A cysteine, set in a β-strand among hydrophobic side chains, is the most distinctive residue of this site. It belongs to the target, a KANL3/Tex30 alpha/beta hydrolase-like domain-containing protein from Pseudomonadota, whose partner here is a 75-residue minibinder.

Target sequence: MHIIRDGSDQAAAVLILAHGAGAGSDSEFMEWFAHSLTDPELAGGLVVCRFDFPYMIARRSTGIKRPPDRAAVLIETWHQAINLVRRSSASPHQLFIGGKSMGGRFASMVAKDEKVDGIVCLGYPFHPPGNPDKLRTKHLEDLNIPMLVCQGERDAFGHKASH

Starting binder: MYELTIRIPKENLPTLIYKLLLSPAPVTLDLRREGDSVKVTLTWPSGKVSRAIRRVIRSIPGVEVKRVRRERRRR

Predicted complex (target, then binder):
């Protein structure tokens, strides 16, 4: 597994980010978000680690568009990424996980077992259209981990990203 | 449910996300771009964390508070 790492080795916290279904860890949005959160002018700063899911690795090597991996593979890849980052850290104070859309959803599914310190979901829909009271909130209700959810208009991040 | 609406320069959105990520509270942001600014509606479930959230908000350069609401009731 290849990890793209941004930020200072002196940072007190690590964020692991997963990509959305349509573009990999090096998309314009993913790079902008990682660089913005590792800006040395932020107090303490973050280390941001990015990885690709197996289907995206295969898409890069072949040039052929592929559907996302099955849920079990996405979950296993998340566990592998967390394990690799933890093994490579000298002494991290906090570990955050998250991602764009699909990446953030699967981060939220492994968060309890991995005992992470917080979750960030970017563009994750919490309700089906026309029925906001029927959100998939059941696993979120049992989650004792702080969760930051960013939703709304895509261009609020100020990027012309392909999805 | 508690709610706050702010407007910030779009270049300061990452700073807001960074500081909220380090906060020990669940927060939802609803984002709408308004030119060079972003309208952010924050919601959170507990008044116990409101002071921490407001402290983060006051620290964001160029922040403009639009509306403060304590609770939105549902039928």
């Amino acid at each position: 597994m290849h990890i793209i790492r941004d930020g200072s080795d002196q940072a007190a916290a690590v964020l692991i980010l997963a990509h959305g279904a349509g573009a990999g860890s090096d998309s314009e949005f993913m790079e902008w978000f990682a660089h913005s959160l590792t800006d040395p002018e932020l107090a303490g700063g973050l280390v941001v680690c990015r990885f690709d899911f197996p289907y995206m690795i295969a898409r890069r090597s072949t040039g052929i568009k592929r559907p996302p991996d099955r849920a079990a593979v996405l979950i296993e890849t998340w566990h592998q990424a967390i394990n690799l980052v933890r093994r490579s850290s000298a002494s991290p104070h906090q570990l955050f996980i998250g991602g764009k859309s699909m990446g953030g959803r699967f981060a939220s599914m492994v968060a309890k077992d991995e005992k992470v310190d917080g979750i960030v979901c970017l563009g994750y829909p919490f309700h089906p259209p026309g029925n906001p009271d029927k959100l998939r909130t059941k696993h979120l209700e049992d989650l004792n981990i702080p969760m930051l959810v960013c939703q709304g208009e895509r261009d609020a991040f100020g990027h012309k990203a392909s999805h | 449910m508690y709610e706050l609406t702010i407007r910030i320069p779009k270049e300061n959105l990452p700073t807001l996300i960074y500081k909220l990520l380090l906060s020990p509270a669940p927060v939802t942001l609803d984002l709408r771009r308004e030119g060079d600014s972003v309208k952010v509606t924050l919601t959170w479930p507990s008044g116990k964390v409101s002071r921490a959230i407001r402290r983060v908000i006051r620290s964001i350069p160029g922040v403009e508070v639009k509306r403060v609401r304590r609770e939105r009731r549902r039928r």

The cysteine is C150. The binder's second strand pairs with the target backbone from M147 to E153, while its first helix covers a nonpolar surface that includes the target's F33, L42, F96 and L148. All structures and changes in binding described here are computed predictions, not experimental observations.

Each mutant is compared with its parent, the best design so far. Substituted positions belong to the binder, and the residues they touch belong to the target.

The first mutant changes L to V at position 31, where the strand's leucine rests on A156 and F157 and forms backbone hydrogen bonds with Q151 and E153. Predicted binding is reduced. Valine keeps A156 and the Q151 bond but loses F157 and the E153 bond, probably because it is one carbon too small to fill the space.

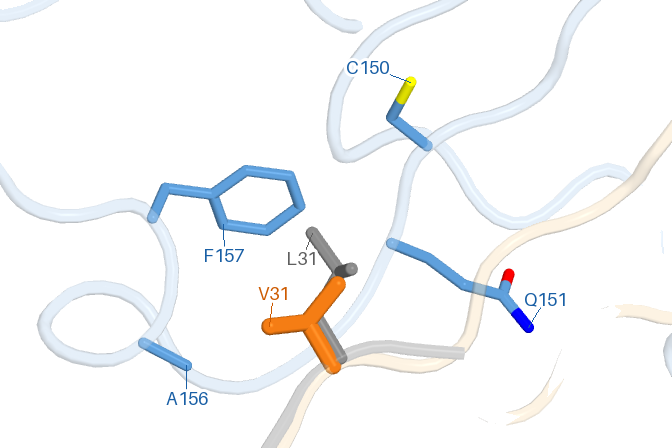
L to V at position 31 near A156 and F157, with the old side chain gray, the new one orange and target residues blue. Each close-up shows one of several predicted models, with close polar atoms joined by dashes; the text follows the consensus of the predictions, so the two can differ.

The next combines L to Y at position 20, A to L at position 25 and L to F at position 29. Helix residue L20 touches L148, loop residue A25 grazes P146 and M147, and strand residue L29 lies against L148 and C150. The mutant ranks far lower, and its placement on the target is uncertain. Crowding is plausible, since all three side chains grow, but none can be singled out.

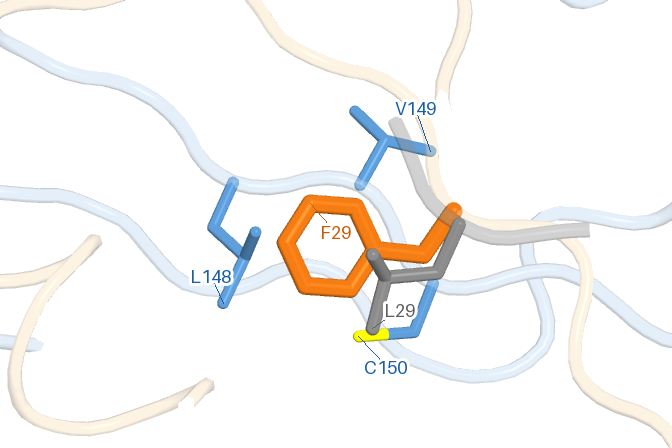
L to F at position 29, with target L148, V149 and C150.

L to Y at position 29 is tested alone. Besides covering L148 and C150, this leucine pairs through its backbone with V149 and Q151. Predicted binding falls sharply. Tyrosine touches the same side chains, but both hydrogen bonds disappear, and binder L31 shifts from A156 to C150. The bulky ring appears to pry the strands apart.

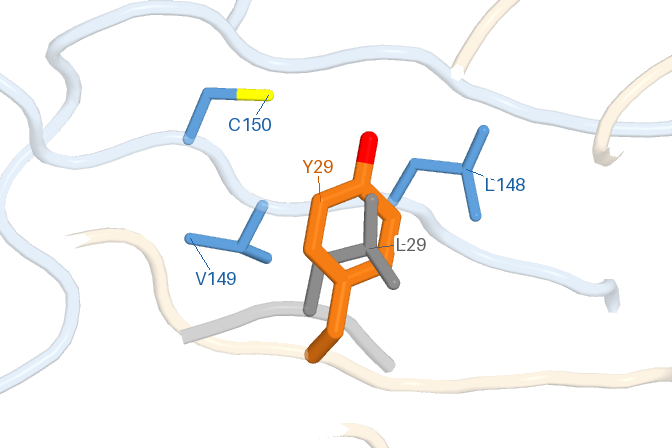
L to Y at position 29 beside L148 and C150, with the old binder laid onto the new pose.

R to A at position 32 removes a strand arginine that lies against E153 and forms a salt bridge with it. Predicted binding is essentially unchanged. Alanine makes no lasting contact, and binder L31 slips off F157. The charge pair seems to contribute little, as is common where water competes for both partners.

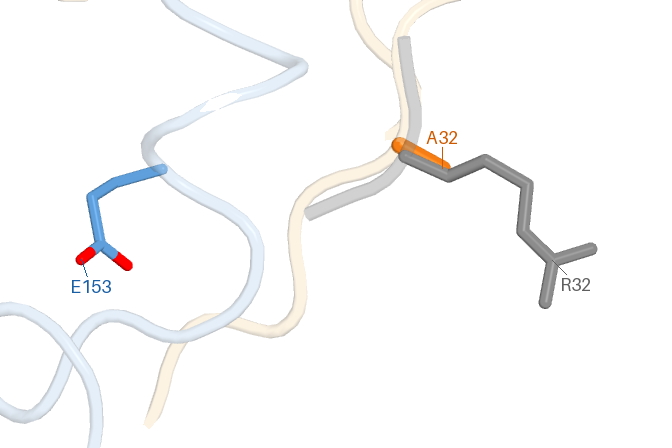
R to A at position 32, with target E153.

Another mutant joins L to D at position 13, L to A at position 22 and R to K at position 32. The two helix leucines touch F157 and F96 respectively, and the arginine pairs with E153. It ranks much lower. Aspartate leaves F157, alanine scarcely reaches F96, and lysine touches E153 without a salt bridge. Since position 32 tolerates alanine, the lost hydrophobic contacts are the likelier cause, though their shares are unknown.

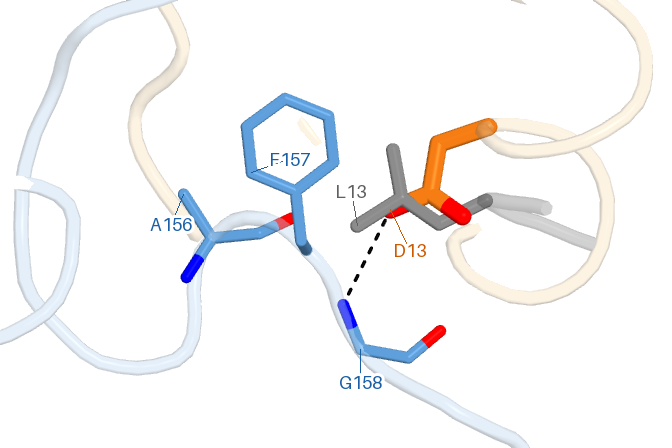
L to D at position 13, with target A156, F157 and G158.

L to F at position 22 enlarges a helix residue whose only partner is F96. Predicted binding improves, and this mutant becomes the parent. The ring keeps F96 and also reaches A13 and L46, while binder L21 gains contact with L46. It apparently occupies nonpolar space that leucine leaves empty.

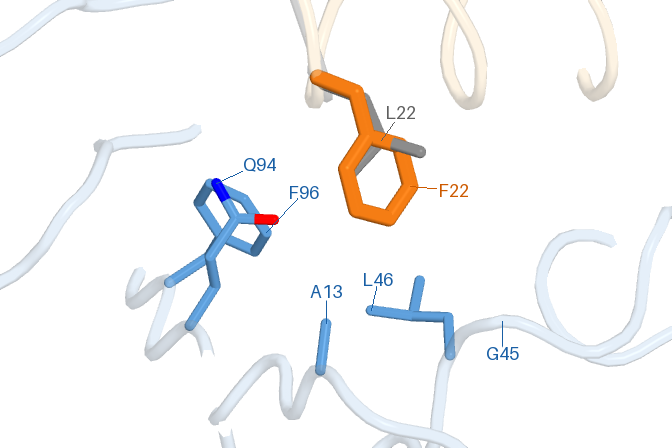
L to F at position 22, with target A13, L46 and F96.

One residue away, L to F at position 21 replaces a leucine that sits on L46 and F96. This mutant ranks far below the parent. The ring keeps both partners and adds L15, L37, V120 and L148, so lost contacts do not explain the result. It may be wedged into a space too tight for it.

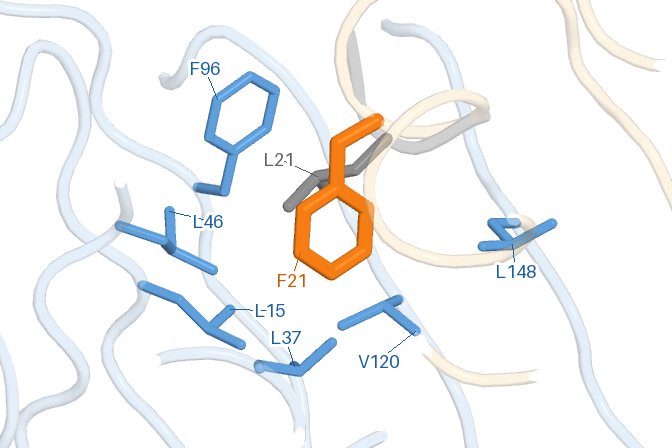
L to F at position 21, among target L15, L37, L46, F96, V120 and L148.

L to I at position 31 moves the branch point of the side chain lying on A156 and F157. The ranking hardly moves. Isoleucine holds F157 and both backbone bonds, although the A156 contact and that of binder T28 with Q151 lapse. Because isoleucine is β-branched too, valine's shortcoming is more likely size than branching.

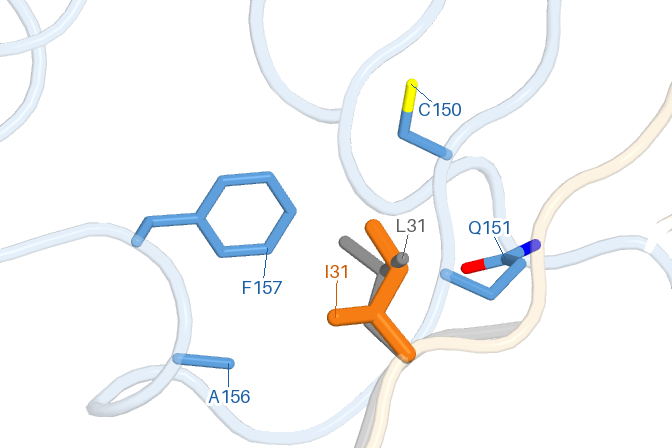
L to I at position 31, with target A156 and F157.

P to T at position 26 alters the loop leading into the binder's pairing strand, where proline only brushes M147. Predicted binding is improved, and the threonine is carried forward. It forms a hydrogen bond to the backbone of M147. Proline has no hydrogen-bond donor, so the gain plausibly comes from securing this end of the strand pair.

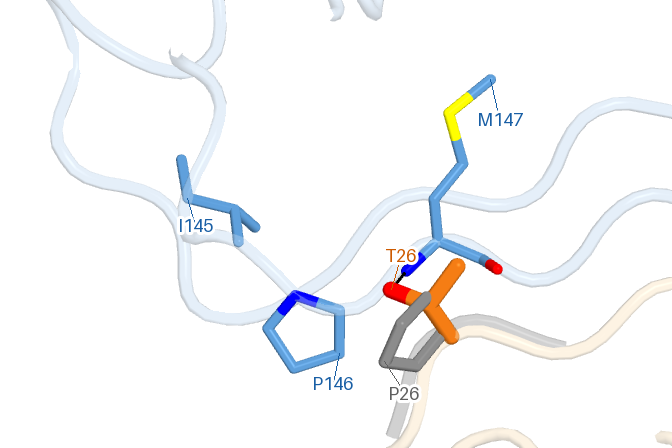
P to T at position 26, with target I145, P146 and M147.

K to R at position 10 exchanges a helix lysine that has no persistent partner. The mutant ranks level with its parent. Arginine touches G158 and hydrogen-bonds to the backbone of D155 and G158, and binder R33 gains a salt bridge with D155. These polar links may only repay the cost of shedding water, and lysine stays.

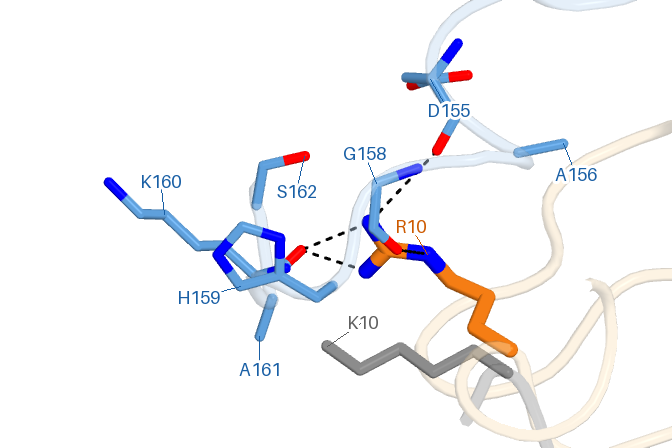
K to R at position 10, with target D155 and G158.

L to I at position 31 returns in the parent carrying T26, where leucine still touches A156 and F157. Predicted binding is about the same. Isoleucine here keeps both partners and both backbone bonds, which suggests that the two isomers are interchangeable.

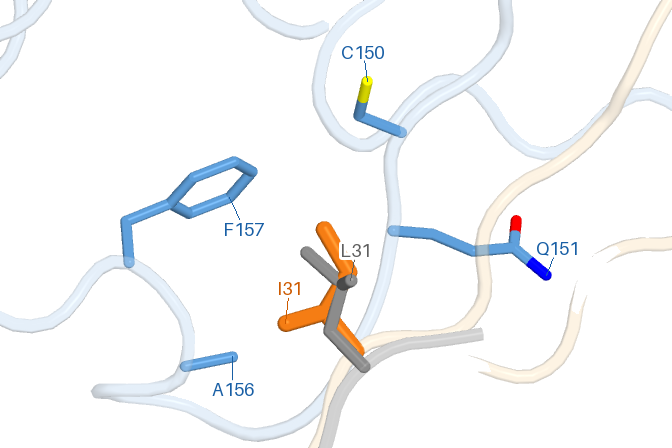
L to I at position 31, with target Q151, A156 and F157.

D to N at position 30 neutralizes a strand residue in glancing contact with Q151 and G152. There is no clear change in rank. Asparagine settles against Q151 and hydrogen-bonds to it, but that bond is probably worth little more than one to water.

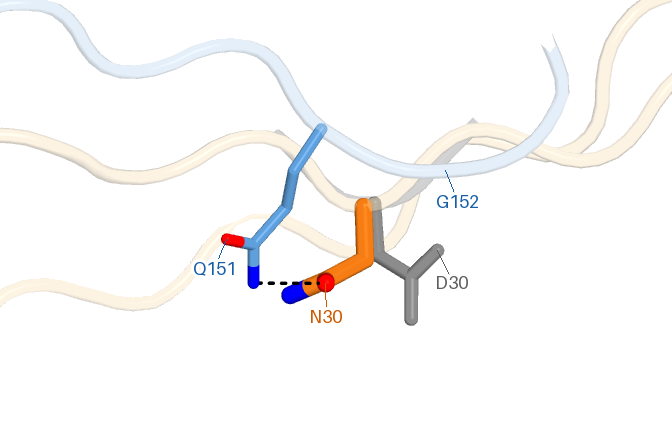
D to N at position 30, with target Q151 and G152.

F to M at position 22 replaces the ring that spans A13, L46 and F96. Predicted binding holds steady. Methionine gives up L46 but, unlike the original leucine, reaches A13 as well as F96. Hydrophobic reach thus seems to matter more than aromaticity. The parent keeps phenylalanine.

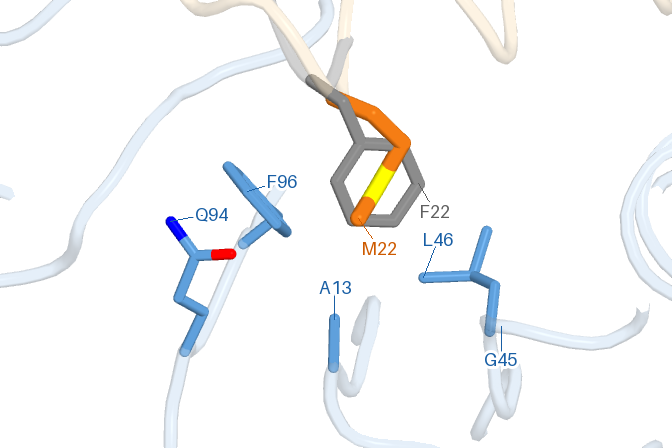
F to M at position 22, with target A13, L46 and F96.

I to M at position 17, L to I at position 21 and L to K at position 29 are made together. In the parent, I17 touches F33 and C150, L21 touches L46 and F96, and L29 covers L148 and C150. Predicted binding is greatly reduced. Methionine keeps its partners, isoleucine trades L46 for L37 and V120, and lysine loses L148 while staying paired. A charge in these nonpolar surroundings is a likely cost, but its effect is not isolated.

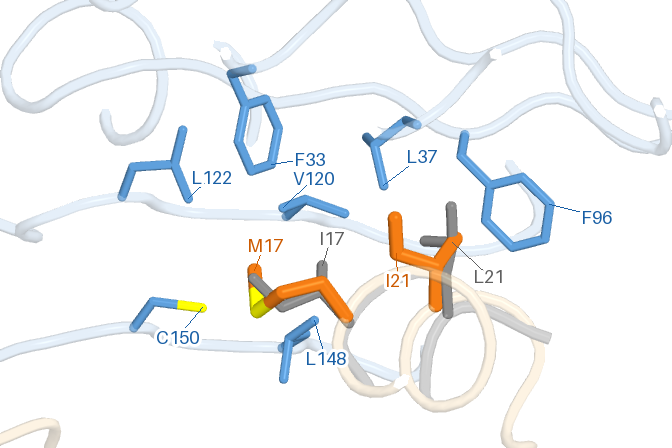
I to M at position 17 and L to I at position 21, with target F33, L37, F96 and C150.

A mutant confined to the strand carries V to A at position 27, L to M at position 29 and R to F at position 33. V27 pairs with M147 and V149, L29 covers L148 and C150, and R33 touches D155 and A156 while hydrogen-bonding to E153 and D155. It ranks lower. Backbone pairing survives at 27 and 29, but methionine loses L148 and phenylalanine retains only A156. Binder L13 and L31 also lose F157 and A156 respectively. The strand's far end may loosen, though no one substitution can be blamed.

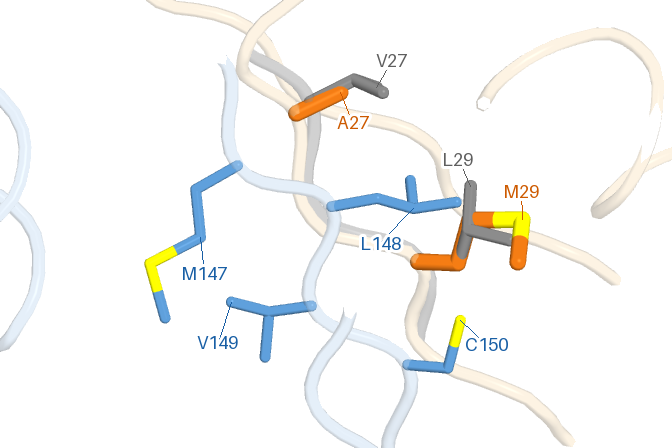
L to M at position 29 and V to A at position 27, along target M147 to C150.

D to G at position 30 deletes the side chain that skims Q151 and G152. Predicted binding is little affected. Glycine makes only a faint contact with Q151, and together with the asparagine result this implies that the target asks little of this side chain.

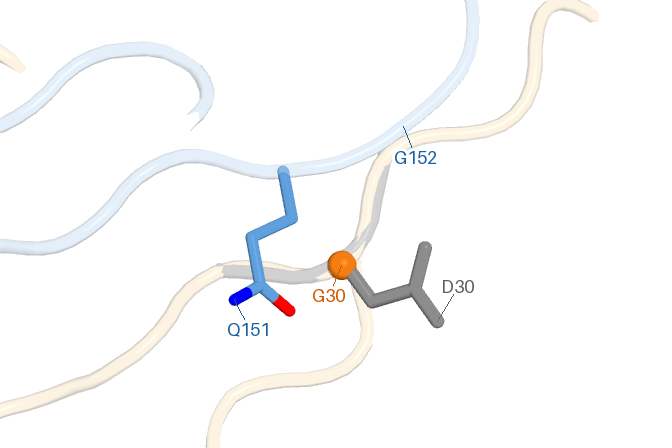
D to G at position 30, with target Q151 and G152.

L to F at position 29, now on its own, replaces the leucine over L148 and C150. The mutant ranks below the parent. Phenylalanine preserves those contacts and both backbone bonds. Binder L21 and V27 gain L148, while binder T28 and R32 lose V149 and E153. The rearrangement suggests that a ring fits awkwardly here even without tyrosine's hydroxyl.

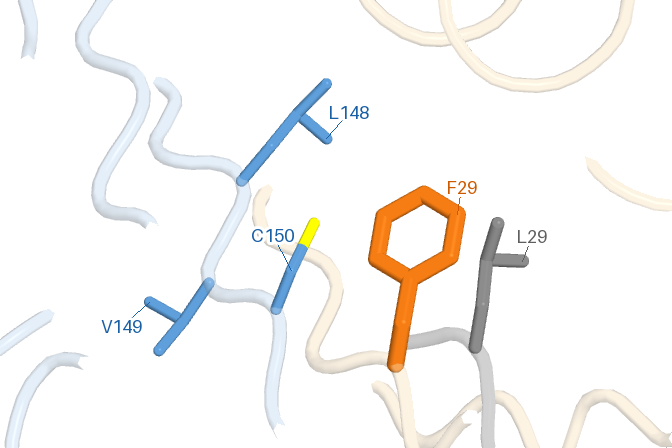
L to F at position 29, with target L148, V149 and C150.

R to H at position 32 shortens a side chain that rests on E153 in this parent. The two designs rank alike. Histidine keeps the contact and adds a hydrogen bond to E153, again suggesting that polar links at this position count for little.

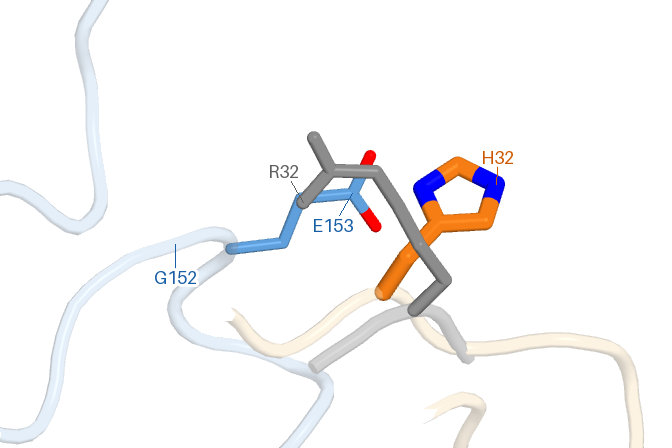
R to H at position 32, with target G152 and E153.

P to M at position 14, A to V at position 25 and L to I at position 31 form another combination. The helix proline touches W32 and S36, the alanine grazes P146 and M147, and the leucine lies on A156 and F157. Predicted binding is improved, and all three are kept. Methionine extends to F33 and L37 as well, valine adds a light touch on L148, and isoleucine retains leucine's contacts. Binder Y18 moves from L46 to L37, and binder T15 leaves L42. Isoleucine alone is neutral, so the gain probably comes from the other two. Methionine's wider coverage is the more evident candidate, but it is not tested separately.

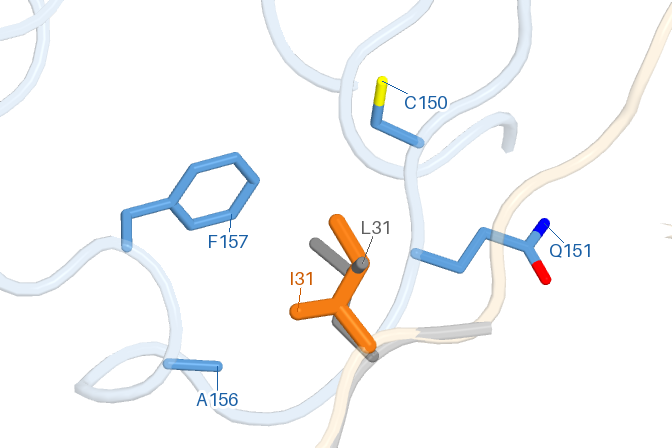
L to I at position 31, with target C150, Q151, A156 and F157.

This mutant is the best design overall. With M14, F22, V25, T26 and I31, it ranks far above the starting binder, and its interface is predicted with confidence.

Final binder: MYELTIRIPKENLMTLIYKLLFSPVTVTLDIRREGDSVKVTLTWPSGKVSRAIRRVIRSIPGVEVKRVRRERRRR

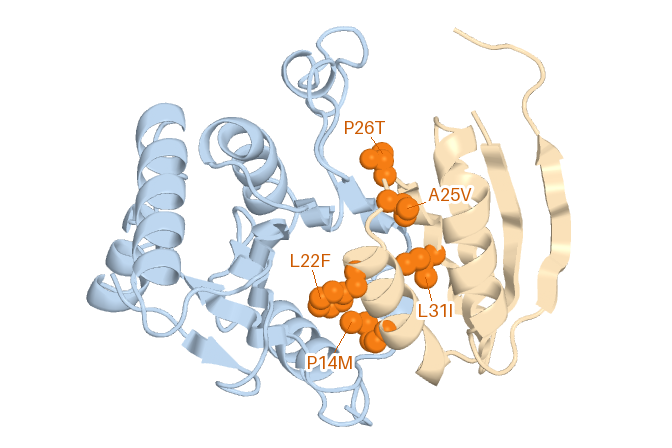
The final complex, with the target pale blue, the binder pale orange and side chains that differ from the start as orange spheres.

For this target, the predictions favor a paired strand beside a closely fitted hydrophobic helix. Binder positions 27, 29, 31 and 33 hydrogen-bond along the target from M147 to E153, and threonine at 26 adds a bond to M147. Position 29 does best with leucine over L148 and C150, and position 31 with leucine or isoleucine against F157. On the helix, the favored residues are leucine at 21 and phenylalanine or methionine at 22, both positions facing F96. Methionine at 14, over the target's W32, F33 and L37, is supported only in combination. Binder L13, I17, Y18 and L20 complete the nonpolar face.

The predictions disfavor aromatic rings at 21 and 29 and the smaller valine at 31. Less directly, they argue against charges at 13 and 29. Extra polar contacts from 10, 30 and 32 bring no clear predicted gain, so the fit of the nonpolar side chains and the continuity of the strand pairing deserve priority.